Client: The target is a glyoxalase-like domain-containing protein from Actinomycetes.

Target sequence: MAHIGSVVLKVADARRAAEFWTRTLDYELVNGPIGDESPVLAPKDGNGPTITLDEDDRTHLDLHVTGEAALRAEVERLIGLGAVRVPWTYPPGAGFVVLADTEGNAFCVVDTGQN

Starting binder: MTDLEKFIALAKWLIKNADNEPPNMRQDIVRFTRKAMENAGPERKEKIRKAGKGMLSIRHDPAGMETVKKFLEEMEKELQ

Structure prediction before any mutation:
Amino acid sequence: MAHIGSVVLKVADARRAAEFWTRTLDYELVNGPIGDESPVLAPKDGNGPTITLDEDDRTHLDLHVTGEAALRAEVERLIGLGAVRVPWTYPPGAGFVVLADTEGNAFCVVDTGQN
Amino acid sequence: MTDLEKFIALAKWLIKNADNEPPNMRQDIVRFTRKAMENAGPERKEKIRKAGKGMLSIRHDPAGMETVKKFLEEMEKELQ
């Protein structure tokens, strides 16, 4: 079963947004492997989802699962509950699927453990 | 597929599909880069990081596309 892993927040200026949100919440900026990627803010106490500050993507929820089989199973379960696929062409082995909820809100289901 | 093989497959796909970017693709690039780097020695790790950076800019920067293509050429030689 998935959990809310990240809130992806559409922002115009990721540096400015990071300054605001780390002063607003007890969250800190997390270093990424590349150095230029969208900033990720994580709760200092480890409790709660991350916030991903994205200048290009729409605000949406990322639901997390672990493993490719879990991703496929959760997507099918959510479709059975009334979610619909948003049509996209994906790379082979994509670690995410875009769905829409019953209200038309797009969200992603993401495999965060690709073992 | 190993994490490196998955990363290479993503790079190849992005070269062909640079103008087709589903939501969350940039975050997927970061995740694949991280996983491929975890099991690599220092020299290959840096090549993977640079390729990941190129993939993040592949739609907008010819230097990004060039970097990714060069990485794939290097990996083809190293993995034979």

Consultant: Every structure and effect here comes from computed predictions, not measurements.

Client: Does Arg26Leu in the binder improve the fit with the target?

Consultant: No, predicted binding worsens. Arg26, in the second helix, forms a salt bridge with target Asp56. Leucine has no charge to offer that acidic loop, which may explain why the variant finds no reliable placement. The starting design remains the parent.

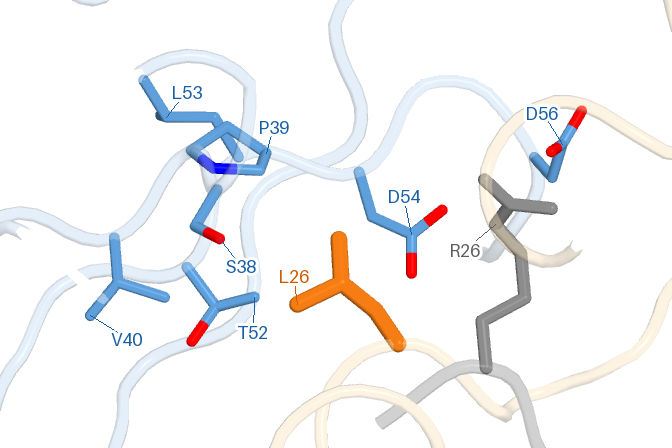
Arg26Leu near target Asp54 and Asp56, with the old side chain gray, the new one orange and target residues blue. The close-ups each come from a single predicted structure, whose polar contacts are dashed; the text goes by what most predictions agree on, which may be fewer bonds.

Client: True or false: Asp28Tyr/Arg31Trp/Leu56Ile changes binding very little.

Consultant: False; modelled binding deteriorates. In the parent, Asp28 hydrogen-bonds to the target's Gly95 backbone and rests on its Phe96, Arg31 lies against target Val110, and Leu56 meets target Ile34 and Glu37. The variant's position is uncertain. Two bulky rings might crowd the interface, but no single substitution can be blamed.

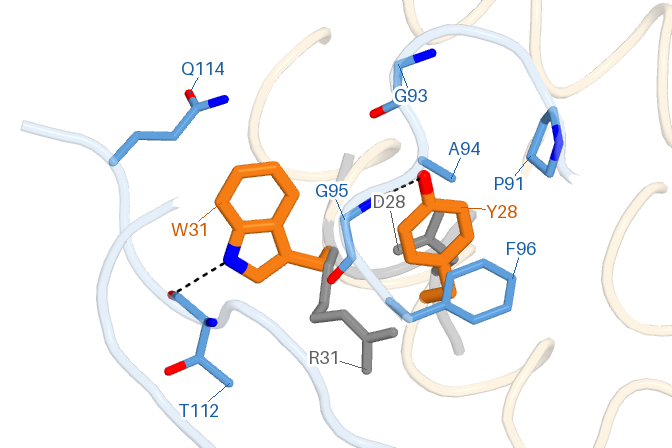
Asp28Tyr and Arg31Trp near target Gly95, Phe96 and Gln114.

Client: I'm curious whether Leu56Gln holds the target more firmly than the parent does.

Consultant: No, less firmly, by prediction. Glutamine at this third-helix position only grazes target Ile34 and Glu37, and binder Arg49 loses its hydrogen bond to the Ile34 backbone. A polar amide probably suits that hydrophobic side chain less well than leucine.

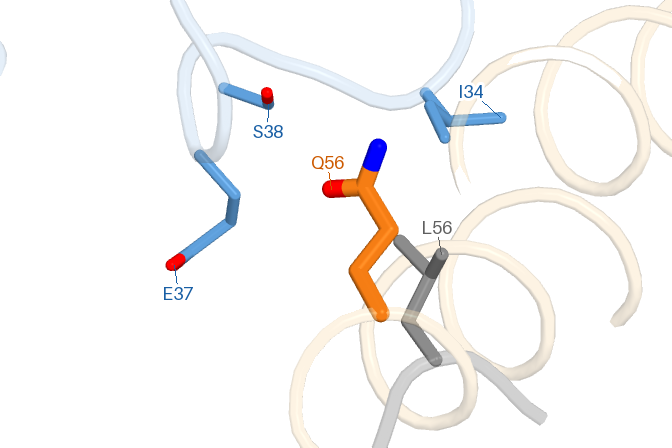
Leu56Gln beside target Ile34, Glu37 and Ser38.

Client: What consequence does Trp13Pro have?

Consultant: Predicted binding becomes much weaker. Trp13, in the first helix, spreads across the target loop of Thr89, Tyr90, Pro91 and Pro92. Proline removes that broad ring and tends to break helices; either could explain why no dependable complex emerges.

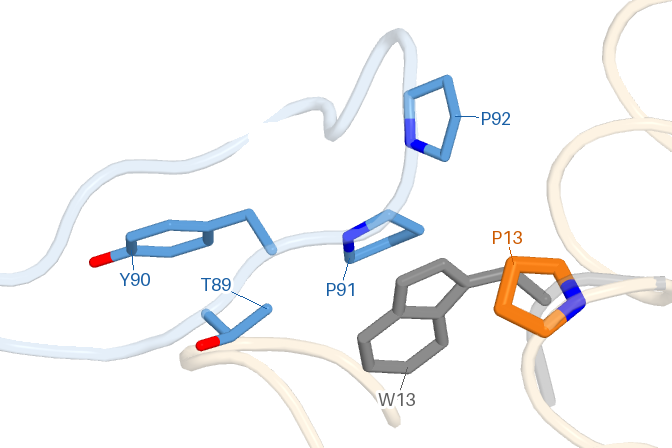
Trp13Pro, laid onto the parent's pose, beside target Thr89 to Pro92.

Client: Does Arg31Glu improve complementarity?

Consultant: No, computed binding worsens greatly, and the binder has no convincing placement. Arg31 reaches from the second helix to target Val110. Glutamate is shorter and brings negative charge toward an already acidic target, both plausible costs.

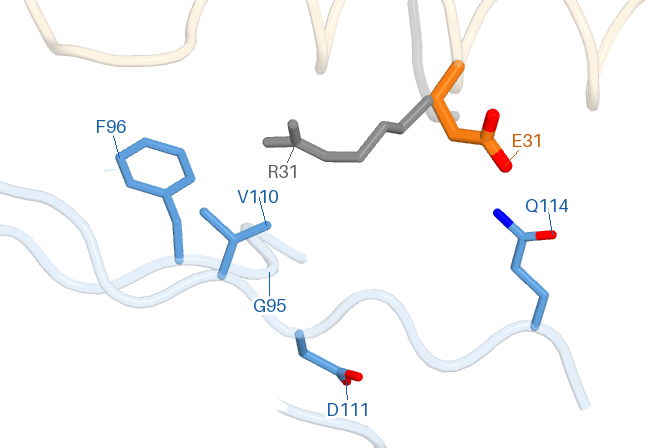
Arg31Glu near target Phe96, Val110 and Asp111.

Client: True or false: Leu56Ala makes little difference.

Consultant: False; predicted binding deteriorates. Alanine still meets target Glu37 but no longer reaches Ile34, and binder Arg49 also loses hold of Ile34. Together with glutamine, this suggests the position needs both reach and hydrophobic character.

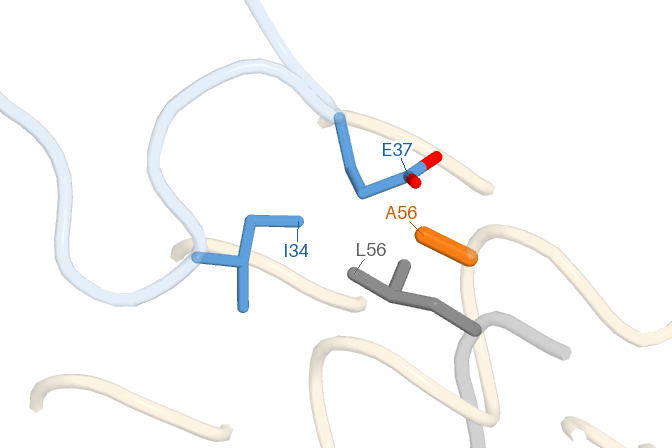
Leu56Ala beside target Ile34 and Glu37.

Client: Would Asn20Leu leave the target more firmly bound?

Consultant: Yes, more firmly in the prediction, so it becomes the parent. This loop residue trades a hydrogen bond to the target's Thr89 backbone for packing against Thr89. The binder also shifts: its Arg26 gains a salt bridge with target Asp36 and its Asp28 meets target Ala94, while its Leu10 leaves target Pro91. The benefit may come from that repositioning as much as from leucine itself.

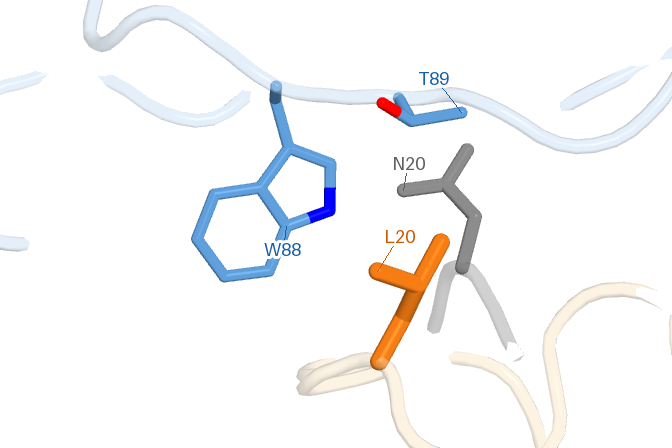
Asn20Leu beside target Trp88 and Thr89.

Client: What does Leu56His do to binding?

Consultant: It becomes much weaker in the model. Leu56 now lies against target Ile34 and Asp36, whereas histidine makes no lasting contact. Binder Lys53 also loses its contacts with target Ile34 and Gly35. A flat, polar ring apparently cannot replace leucine along this loop.

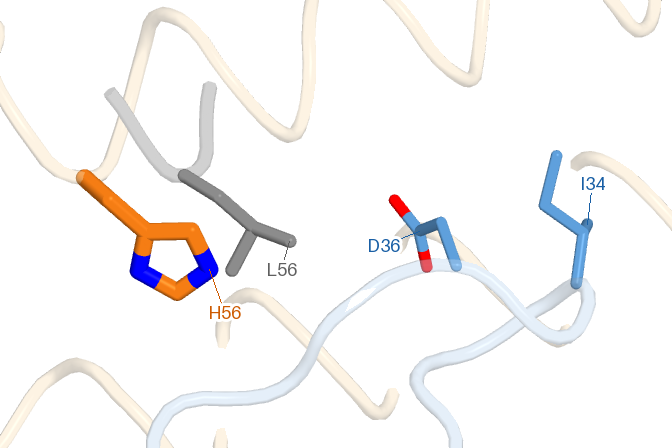
Leu56His near target Ile34 and Asp36.

Client: Does Asn24Gly improve the interface?

Consultant: No, predicted binding worsens. Asn24, in the loop before the second helix, hydrogen-bonds to target Asp62 and nestles against target Phe96 and Cys108. Glycine gives up that bond and only brushes the surface, and binder Arg26 loses its salt bridge with target Asp36. In this parent, the losses seem to go uncompensated.

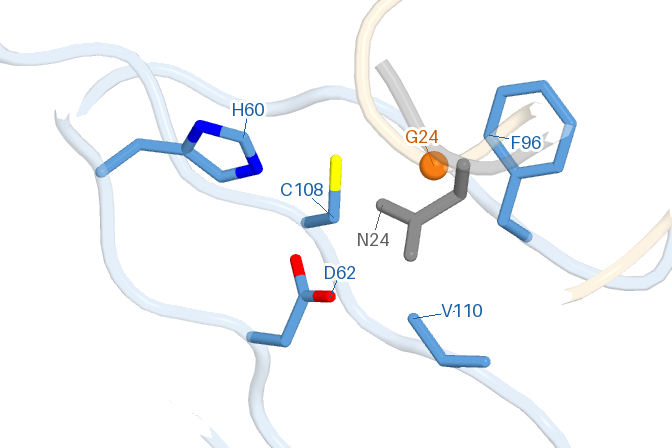
Asn24Gly near target Asp62, Phe96 and Cys108.

Client: True or false: Lys53Asn changes binding very little.

Consultant: False; computed binding deteriorates sharply, with no trustworthy pose. Lys53, in the third helix, runs along target Ile34, Gly35 and Asp36 and hydrogen-bonds to the Gly35 backbone. Asparagine probably lacks the length, and perhaps the positive charge, that this acidic loop favors.

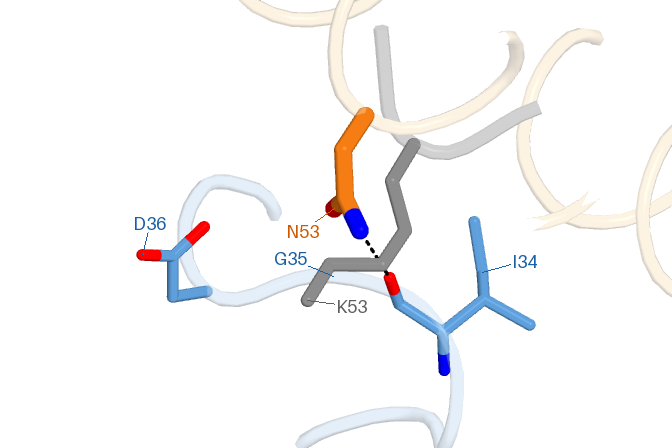
Lys53Asn near target Ile34, Gly35 and Asp36.

Client: I'd like to know whether Leu20Asn/Glu21Ser/Asn24Gly binds more firmly than the parent.

Consultant: Yes, it is predicted to, and it becomes the new parent. Position 20 returns to asparagine and leaves target Thr89, while position 21 gives up a salt bridge with target Arg58; both now only skim target Trp88. Gly24 hydrogen-bonds through its backbone to target Asp57. Binder Leu10 regains target Pro91, and binder Gln27 meets target Val110.

Asn24Gly alone was unfavorable, so its effect may depend on its neighbors, perhaps through the loop's shape. None of the three can take sole credit.

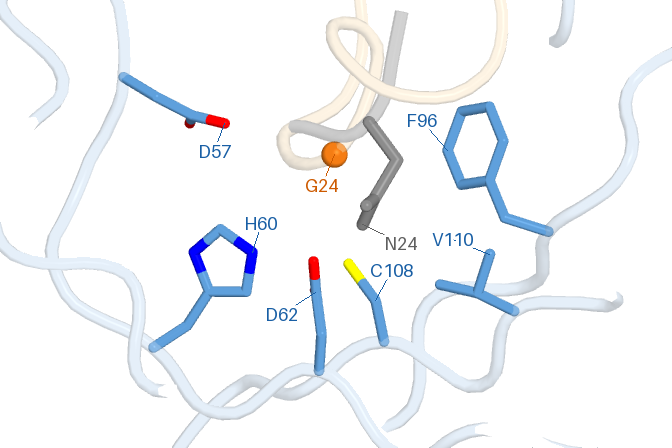
Asn24Gly near target Asp57, Asp62 and Phe96.

Client: What consequence does Arg34Lys have?

Consultant: Essentially none; predicted binding is unchanged, and the parent stays. Lysine at this second-helix position keeps arginine's contact with target Pro33 and drops the one with Asn115. Both side chains are long and positive, and the lost contact appears dispensable.

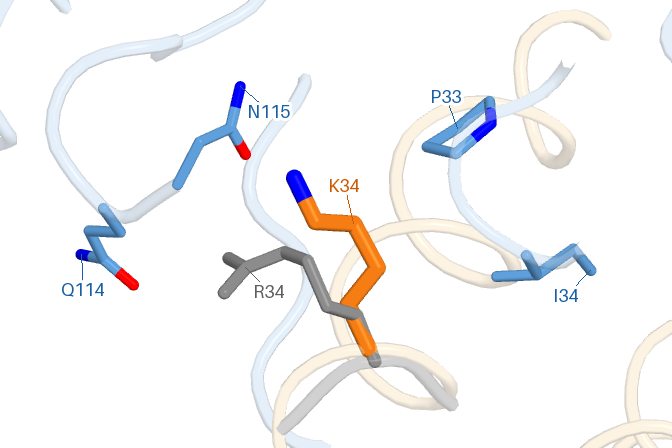
Arg34Lys near target Pro33 and Asn115.

Client: Does Leu10Tyr improve complementarity?

Consultant: Yes, modelled binding improves, and the substitution is carried forward. Both residues reach from the first helix to target Pro91, though binder Met25 now loses its contact with that proline. Aromatic rings stack well on proline, a plausible reason, but no new contact accounts for the gain.

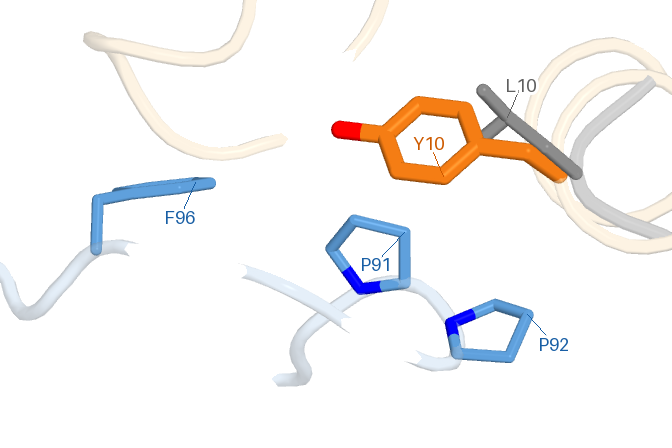
Leu10Tyr beside target Pro91, Pro92 and Phe96.

Client: True or false: Asp28Leu has little effect.

Consultant: False; predicted binding deteriorates greatly. Leucine keeps this second-helix position against target Ala94 and Phe96 and adds Pro91, but loses the hydrogen bond to the target's Gly95 backbone. Further contacts appear elsewhere without rescuing it. I infer that satisfying this backbone matters more than extra hydrophobic packing.

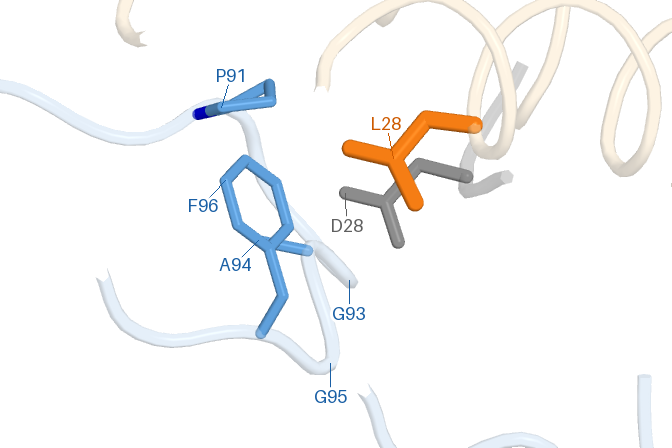
Asp28Leu near target Ala94, Gly95 and Phe96.

Client: Is the target held more firmly with Phe32Ile?

Consultant: No, about as firmly in the prediction, so the parent stays. Phe32, in the second helix, touches target Gly93, while isoleucine makes no sustained contact. Binder Arg59 loses hydrogen bonds to target Asp56, but binder Pro22 and Met25 gain packing on target Tyr90 and Pro91, respectively. These changes may offset each other.

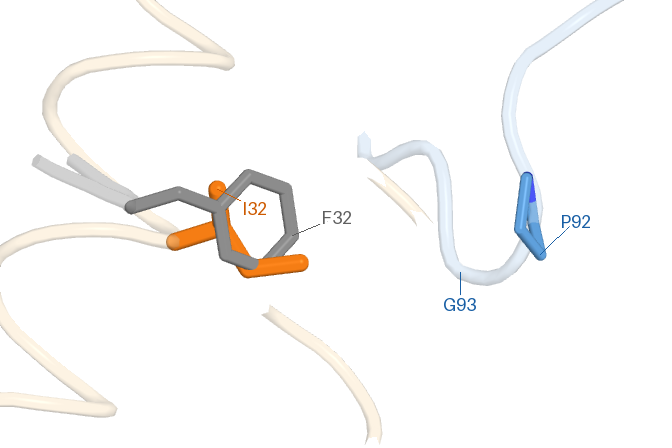
Phe32Ile near target Pro92 and Gly93.

Client: What follows from Pro22Tyr/Ile58His/Arg59Thr?

Consultant: Computed binding becomes much weaker, and the pose is unreliable. All three positions lie in binder loops. Pro22 fits against target Trp88 and Phe96, Ile58 only grazes target Asp56, and Arg59 forms salt bridges with target Asp56 and Asp57, despite the like charge of target Arg58 nearby. Crowding the aromatic patch or removing the positive charge could each be costly, but the trial cannot separate them.

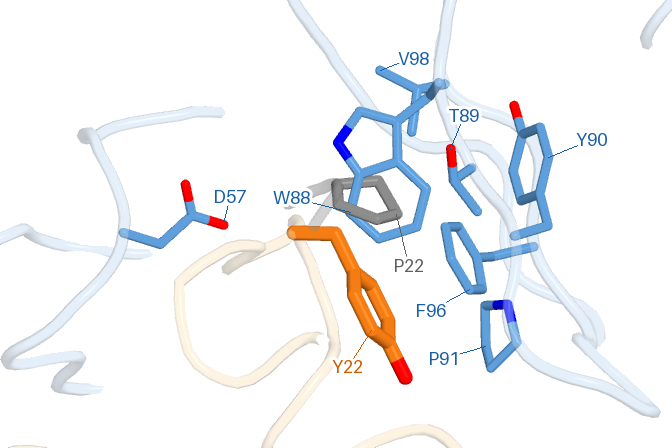
Pro22Tyr near target Trp88, Tyr90 and Phe96.

Client: Which design is best overall?

Consultant: The one carrying Leu10Tyr/Glu21Ser/Asn24Gly relative to the start. It is predicted to bind far better, with a confidently modelled interface.

Final binder: MTDLEKFIAYAKWLIKNADNSPPGMRQDIVRFTRKAMENAGPERKEKIRKAGKGMLSIRHDPAGMETVKKFLEEMEKELQ

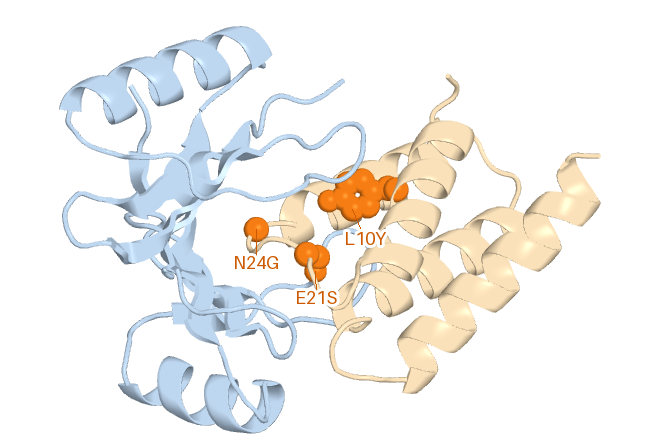
The whole final complex, with the target pale blue, the binder pale orange and side chains that differ from the start as orange spheres.

Client: What does this target want from a binder?

Consultant: The predictions favor aromatic rings at binder positions 10 and 13, covering the target loop around Pro91. Binder Pro22 and Pro23 sit against target Trp88, with Pro22 also meeting Phe96, though neither is tested alone. Glycine at 24 is favored only alongside Asn20 and Ser21.

Along the second helix, they favor arginine at 26 and 31, and aspartate at 28 to hydrogen-bond with the target's Gly95 backbone. Positions 32 and 34 tolerate the similar side chains tried. Facing the target loop around Ile34, they favor a long, positive residue at 53 and leucine at 56, although Leu56 is not among the final design's main contacts. Binder Arg59 complements target Asp56 and Asp57, but its individual contribution is unresolved.

The predictions argue against proline at 13, removing or reversing positive charge at 26, 31 or 53, small or polar residues at 56, and trading the backbone hydrogen bond at 28 for hydrophobic bulk.